Mutating a minibinder against an Acinetobacter pilin

The binder covered a patch of strands and loops on the major type 1 subunit fimbrin (pilin) of the Acinetobacter calcoaceticus/baumannii complex. This surface mixed prolines, leucines and tyrosines with polar and acidic side chains. Every structure and outcome here was computed, and none was measured.

Target: MKKIALIASLAVAGIANVYASDGKITINGEITDQTCTLIGPGGKDFTVTLPTVGRGALATAGSTTGLTPFTLTASNCPATKISTYFEPHPLTVNLATGRLKNSTAAGSATLVEVELLGDNGLPIALKGVDSTGAQTNSQIVTMAAGESKDLQYAAQYYATGAATAGLVNTSIEYTVIYP

Starting binder: DDSDEEASLEKLFNAFSLEEARKEAKKMSTEELFAYFEELRAQLKQIPATIANSEQRKLLRLFMQVILNILKERAQ

This is the structural model for those sequences.
């Protein structure tokens, strides 16, 4: 039996001389799930808009441009370590490079991918995790109970060849992890 | 320390599970791997991202990573 039965024994003295209490103890608490909220600007679903760039900035494989920061805000955490896990999908991630594929719809640019970067400015390769289950260069952050922190990331264009003019559209899901 | 030994044994058990998962996943066709990945992804999406669920969700992500690694190898 694993109940702690709080037997509130009211000791009733059967005869006069009941003592009044000296004071009141107020006990407050809350029971909740231990989780963090991790969401972007304006909500859990948000858009990062890369700048319009000239094709000449992406004329050579390995060229990058259009660095665009974005923020995920962690809040309402217990004391814990967290990281952002950007969920790879084989249809949206180039598994050889770990970058996001562009749409192949009519009017799409070719020979260009989207690269995610950590707060250290280094690529978050969307094809692997370290031994803690976190993605390399996706920051691991220590949260104090009740703390709110902004986690900084960036996205940019990455040329895989001489990129052609056109639209760049991609997406990725994300979640909080506790490494 | 008993707590350190228990955590070490749990890590070893998980390593065996991933090694067996990779061995079995290598037998699957590429089409089957895509289907299995989507099944794992669906399971992950139904599990709330709480601390209590973190080890279960980590295991699912690691199995999904095994599939991604095999798909990468086949694309080379």
């Amino acid at each position: 039996m694993k109940k702690i039965a709080l037997i509130a024994s009211l000791a009733v003295a059967g005869i006069a001389n009941v003592y009044a209490s000296d004071g009141k103890i107020t006990i407050n608490g809350e029971i909740t799930d231990q989780t963090c909220t991790l969401i972007g600007p304006g909500g859990k679903d948000f858009t990062v808009t890369l700048p319009t760039v000239g094709r000449g900035a992406l004329a050579t494989a390995g060229s990058t441009t259009g660095l665009t920061p974005f923020t995920l805000t962690a809040s309402n955490c217990p004391a814990t370590k967290i990281s952002t896990y950007f969920e790879p999908h084989p249809l949206t991630v180039n598994l050889a490079t770990g970058r996001l594929k562009n749409s192949t719809a009519a009017g799409s640019a070719t020979l260009v991918e989207v690269e995610l970067l950590g707060d250290n400015g280094l690529p978050i390769a969307l094809k692997g995790v370290d031994s803690t289950g976190a993605q390399t260069n996706s920051q691991i952050v220590t949260m104090a109970a009740g703390e709110s922190k902004d986690l900084q990331y960036a996205a940019q264009y990455y040329a895989t060849g001489a990129a052609t003019a056109g639209l760049v559209n991609t997406s990725i899901e994300y979640t909080v992890i506790y490494p | 320390d008993d707590s350190d030994e228990e955590a070490s044994l749990e890590k070893l058990f998980n390593a065996f599970s991933l090694e067996e998962a990779r061995k079995e996943a290598k037998k699957m066709s590429t089409e089957e791997l895509f289907a299995y990945f989507e099944e794992l992804r669906a399971q992950l999406k139904q599990i709330p991202a709480t601390i209590a669920n973190s080890e279960q969700r980590k295991l699912l992500r690691l199995f999904m990573q095994v599939i991604l690694n095999i798909l990468k190898e086949r694309a080379q």

The 76-residue binder met the target through its second and third helices and the loop between them. Each round mutated the template, the best design so far, and was judged against it.

Round 1. Ile51 to Leu, at the start of helix 3, was predicted to be harmless but no improvement, so the template stayed. Isoleucine had touched the target's Gln34, Pro78, Thr80 and Tyr178, with a backbone hydrogen bond to Gln34. Leucine kept only Pro78 and Tyr178, which suggested that the other contacts were dispensable.

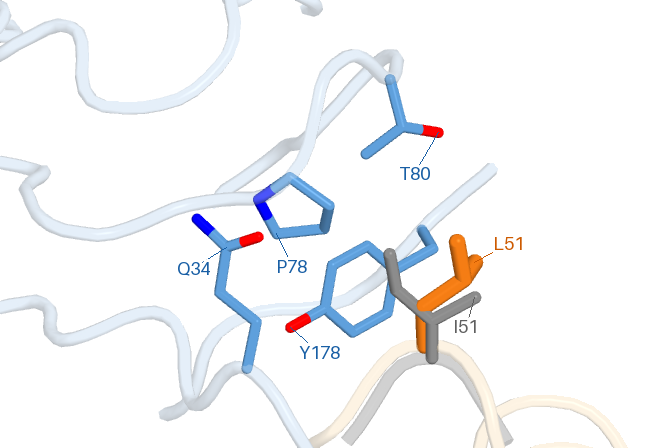
Ile51 to Leu beside Gln34, Pro78, Thr80 and Tyr178, with the old side chain gray, the new one orange and target residues blue. Throughout, dashed lines are the polar contacts of just the one model drawn; the text goes by what most predictions agree on, which may be fewer bonds.

Round 2. Phe34 to Tyr with Arg61 to Gln ranked far lower and was discarded. In the template, Phe34 of helix 2 rested on the target's Pro90 and Leu91, and Arg61 of helix 3 lay along Tyr85 and Ile177. The variant had no reliable docked position. Either a hydroxyl on a nonpolar patch or the shorter, uncharged glutamine could have been responsible.

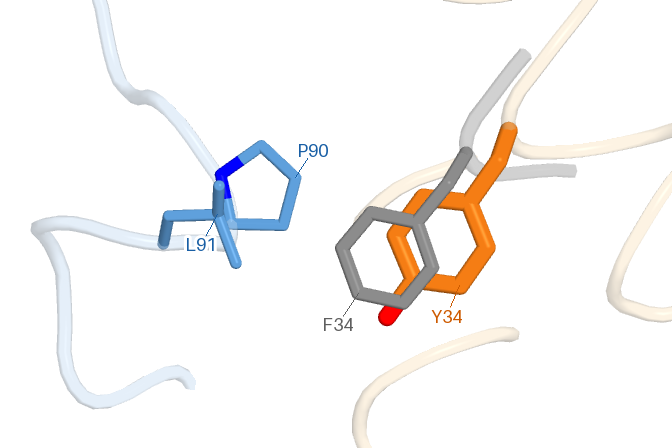
Phe34 to Tyr, overlaid on the template's pose, near the target's Pro90 and Leu91.

Round 3. Phe37 to Leu with Thr50 to Phe was predicted to be very harmful and was dropped. Phe37 in helix 2 had covered the target's His89 and Pro90, while Thr50 in the loop touched Thr35. The model could not place this variant with confidence, and the loss of one ring could not be separated from the addition of another.

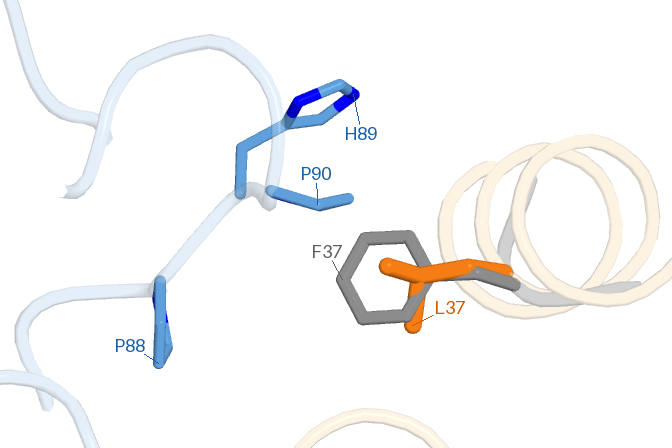
Phe37 to Leu, overlaid on the template's pose, near the target's Pro88, His89 and Pro90.

Round 4. Phe34 to Val with Ile51 to Leu ranked lower, leaving the template in place. Leu51 made the same contacts as in round 1, where it had been harmless alone. That pointed to valine, which lost the hold on the target's Pro90 and Leu91, probably because it was too short.

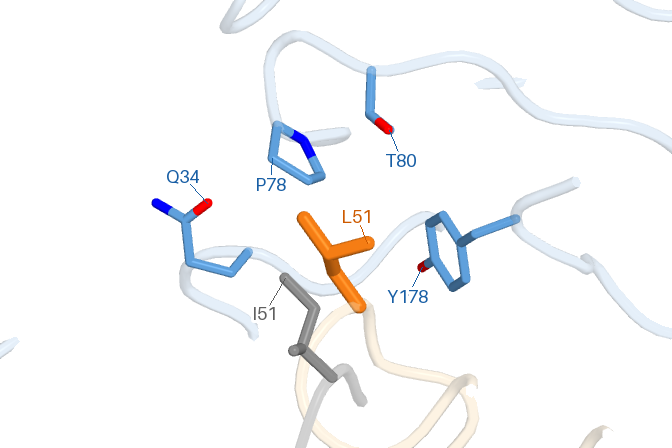
Ile51 to Leu, with the old binder overlaid on the new pose, beside the target's Gln34, Pro78, Thr80 and Tyr178.

Round 5. Ile51 to Ser with Gln65 to Leu ranked much lower and was rejected. No dependable pose emerged. Serine removed most of the nonpolar bulk facing the target's Pro78 and Tyr178. In helix 3, leucine could not replace the hydrogen bond from Gln65 to the backbone of the target's Lys127. Either loss might have mattered.

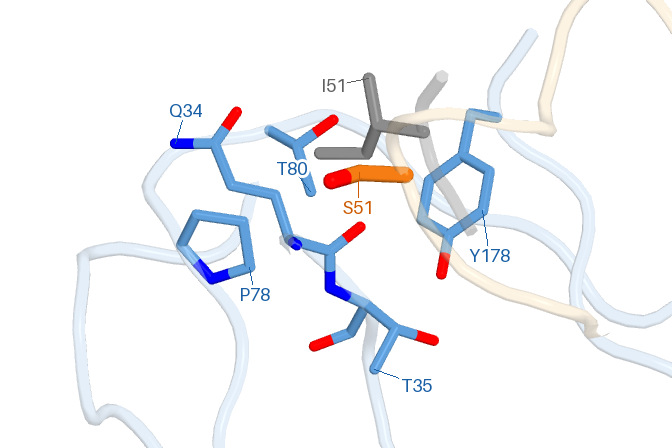
Ile51 to Ser, overlaid on the template's pose, near the target's Gln34, Thr35, Pro78, Thr80 and Tyr178.

Round 6. Ile51 to Pro was predicted to be harmful and was not kept. Proline touched the target's Pro78 and Tyr178, just as the harmless leucine had, and new contacts even appeared elsewhere. Contacts therefore did not explain the result, though proline's rigid backbone may have been a factor.

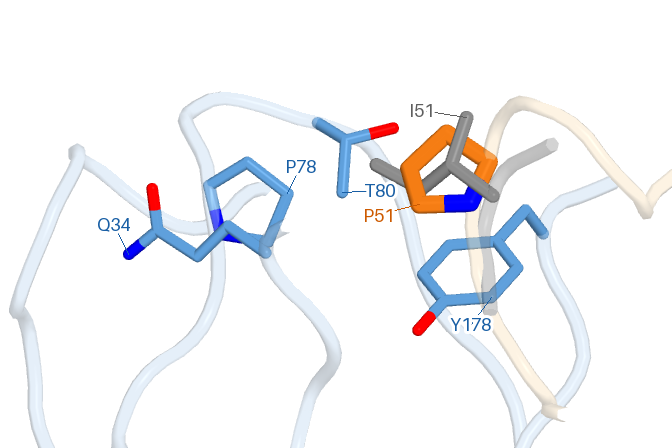
Ile51 to Pro beside the target's Gln34, Pro78, Thr80 and Tyr178.

Round 7. Phe34 to Val with Leu62 to Ser ranked lower and was set aside. Valine again failed to reach the target's Pro90 and Leu91, while Leu62 in helix 3 had only grazed Val129. The result fitted a need for bulk at position 34, although serine could have contributed.

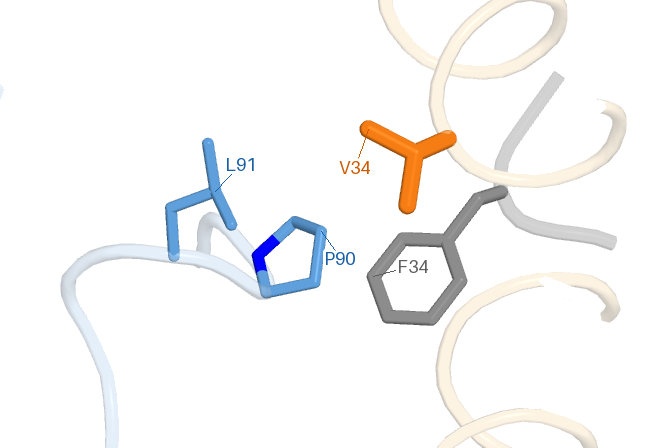
Phe34 to Val near the target's Pro90 and Leu91.

Round 8. Leu68 to Asn, in helix 3, ranked higher and became the template. Leucine had leaned on the target's Pro88, Pro90 and Leu95. Asparagine kept Leu95 and formed a hydrogen bond to the Pro88 backbone, whose carbonyl offered an amide a partner that leucine could not use. This probably helped, as may a new salt bridge from the binder's Arg41 to the target's Glu87.

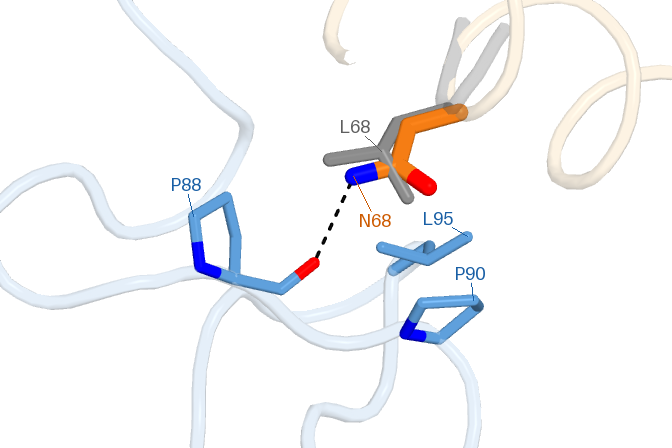
Leu68 to Asn beside the target's Pro88, Pro90 and Leu95.

Round 9. Asn69 to Asp with Lys72 to Leu, late in helix 3, was predicted to be helpful, and both were carried forward. Leucine preserved lysine's packing against the target's Leu95 and Ala96 while removing a positive charge close to Lys127. Residue 69 only brushed Lys127, before and after. Both mutations plausibly made the local charge more favorable, but neither was tested alone.

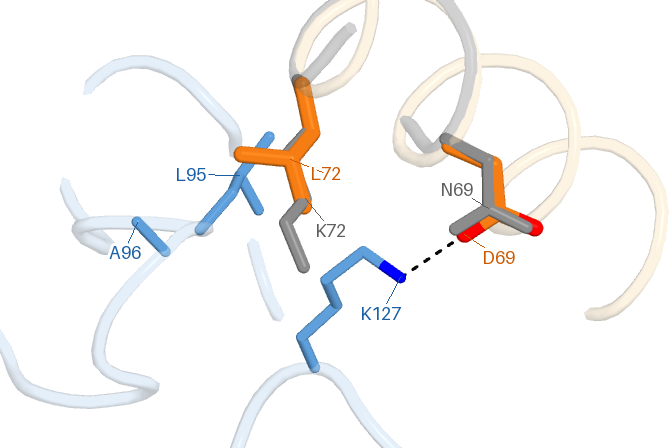
Lys72 to Leu and Asn69 to Asp, with the old binder overlaid on the new pose, near the target's Leu95, Ala96 and Lys127.

Round 10. Ser17 to Tyr left the ranking essentially unchanged and was not adopted. Neither side chain at this helix 1 position made lasting contact with the target, so the added ring apparently had nothing to offer.

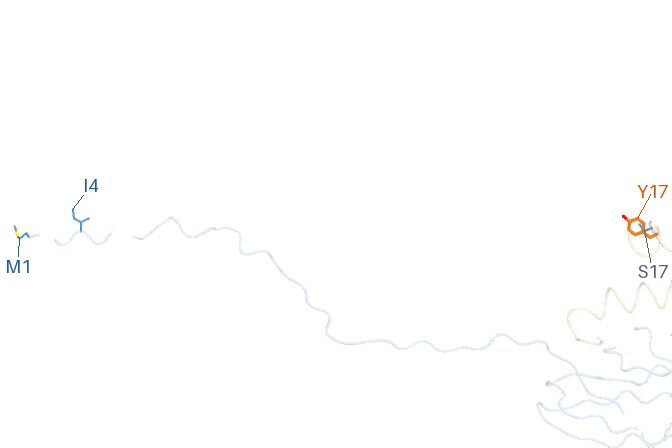
Ser17 to Tyr, shown with the target's Met1 and Ile4.

Round 11. Asp1 to Ser with Arg41 to Ser ranked higher, giving a new template. Residue 1 had no stable target contact in either form. In helix 2, Arg41 had touched the target's His89 and formed salt bridges with Glu87 and Glu173, whereas serine simply hydrogen-bonded to Glu87. The binder's Phe37 now also packed against Glu87, and Gln65 bonded to the backbone of the target's Gly128. A smaller residue 41 may have allowed a closer fit, though its effect was not isolated.

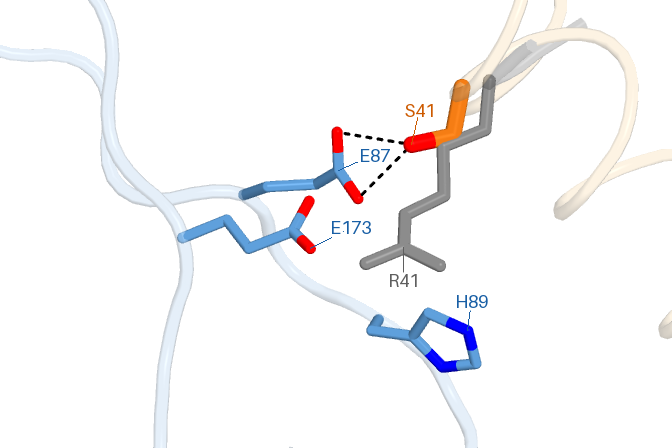
Arg41 to Ser beside the target's Glu87, His89 and Glu173.

Round 12. Asp2 to Gly with Ser41 to Lys was predicted to be harmful, so the template stood. Residue 2 stayed clear of the target. Lysine regained a salt bridge with the target's Glu173, but Glu87 lost both the serine hydrogen bond and its contact with the binder's Phe37. As in round 11, the design with a long, positive residue 41 fared worse, though a second mutation again clouded the cause.

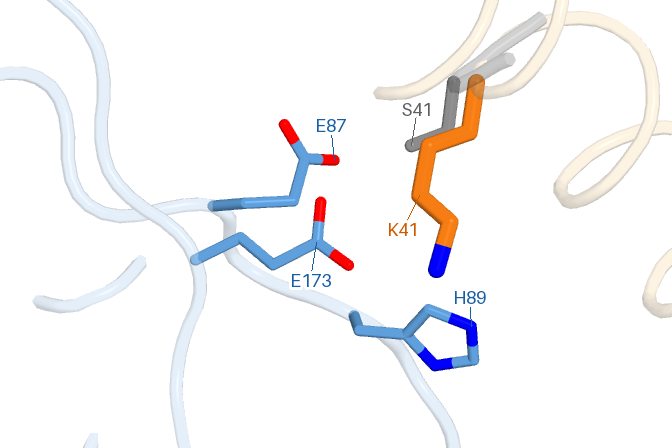
Ser41 to Lys beside the target's Glu87, His89 and Glu173.

Round 13. Ile51 to Leu, now on the updated template, ranked about level and was not retained. Leucine again gave up the target's Thr80 and held Pro78 and Tyr178, which seemed to accept either branched hydrophobic side chain.

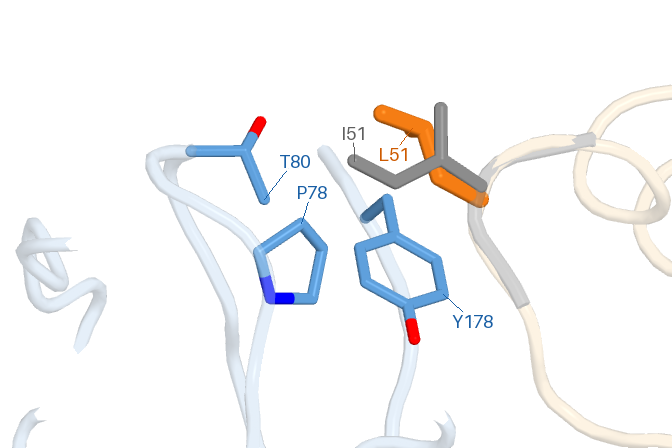
Ile51 to Leu beside the target's Pro78, Thr80 and Tyr178.

Round 14. Arg61 to Trp ranked far lower and was abandoned. Arginine's long, flexible chain had lain against the target's Tyr85 and Ile177, but with tryptophan no convincing complex was predicted. This site may have needed arginine's shape or charge, which would also fit the glutamine variant of round 2.

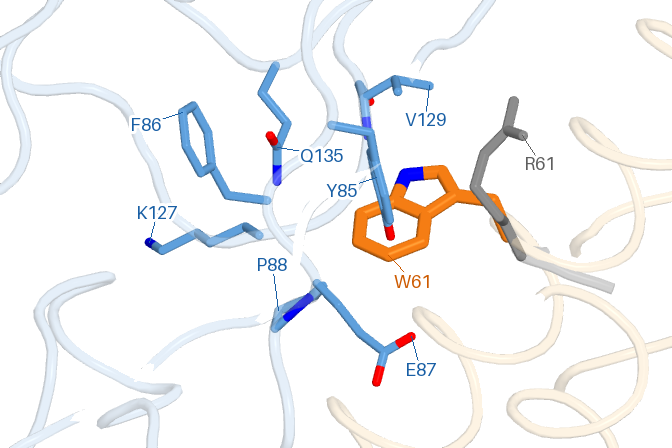
Arg61 to Trp, overlaid on the template's pose, among target residues including Tyr85, Glu87, Lys127 and Val129.

Round 15. Leu62 to Asp was predicted to be severely harmful and went no further. The variant had no trustworthy pose, yet Leu62 had made no consistent target contact in this template, so contacts offered no explanation. Leucine may have supported the binder's own fold, a role that aspartate, or serine in round 7, would fill poorly.

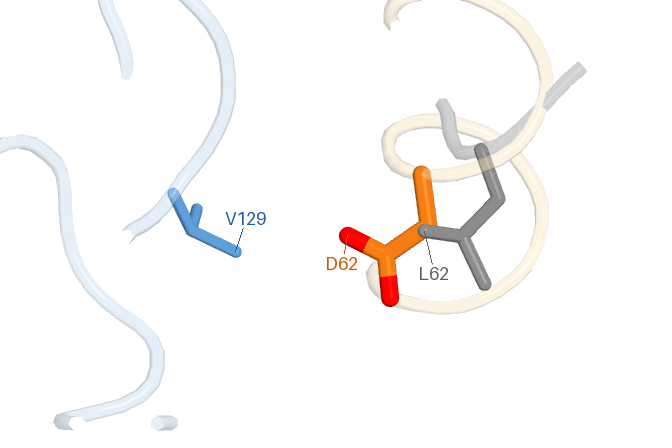
Leu62 to Asp, overlaid on the template's pose, near the target's Val129.

Round 16. Ile51 to Glu with Arg57 to Lys ranked lower and was not taken up. Glutamate hydrogen-bonded to the target's Thr80 and still touched Tyr178, but lost Pro78. In helix 3, lysine kept neither of arginine's hydrogen bonds, to the target's Thr175 and the Val176 backbone. Either mutation could have accounted for the decline.

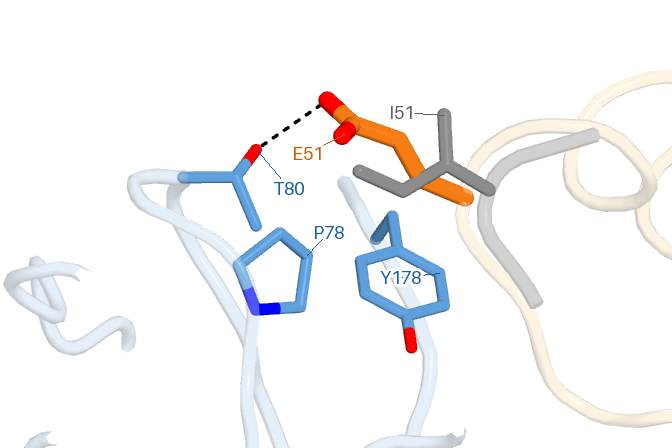
Ile51 to Glu beside the target's Pro78, Thr80 and Tyr178.

The best design overall came from round 11 and carried Asp1 to Ser, Arg41 to Ser, Leu68 to Asn, Asn69 to Asp and Lys72 to Leu. It ranked far higher than the starting binder, with a confidently predicted interface.

Final binder: SDSDEEASLEKLFNAFSLEEARKEAKKMSTEELFAYFEELSAQLKQIPATIANSEQRKLLRLFMQVINDILLERAQ

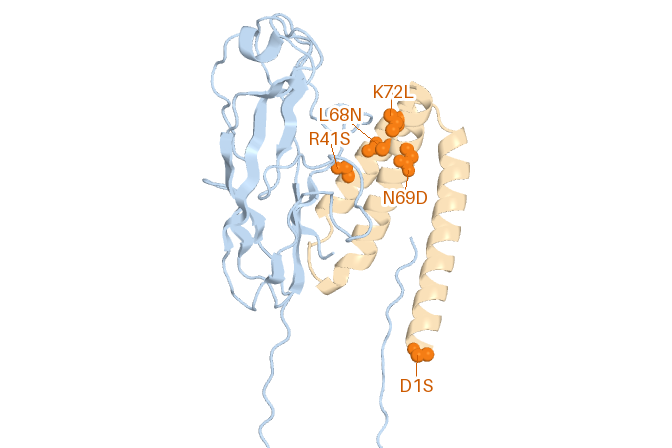
The whole final complex, with the target pale blue, the binder pale orange and side chains that differ from the start as orange spheres.

Against this target, the predictions favored nonpolar packing interspersed with well-placed hydrogen bonds. The best design kept Phe34 and Phe37 over the target's His89 to Leu91 stretch, and Arg61 along Tyr85 and Ile177. Either isoleucine or leucine at binder position 51 suited Pro78 and Tyr178. Asn68 was favored against the Pro88 backbone. With less certainty, because they changed only in pairs, so were Ser41 at Glu87, Arg57 at Thr175 and Val176, and Leu72 with Asp69 near Leu95 and Lys127.

The predictions argued against valine at binder position 34, proline at 51, tryptophan at 61 and aspartate at 62, and more tentatively against long, positive side chains at 41 and 72.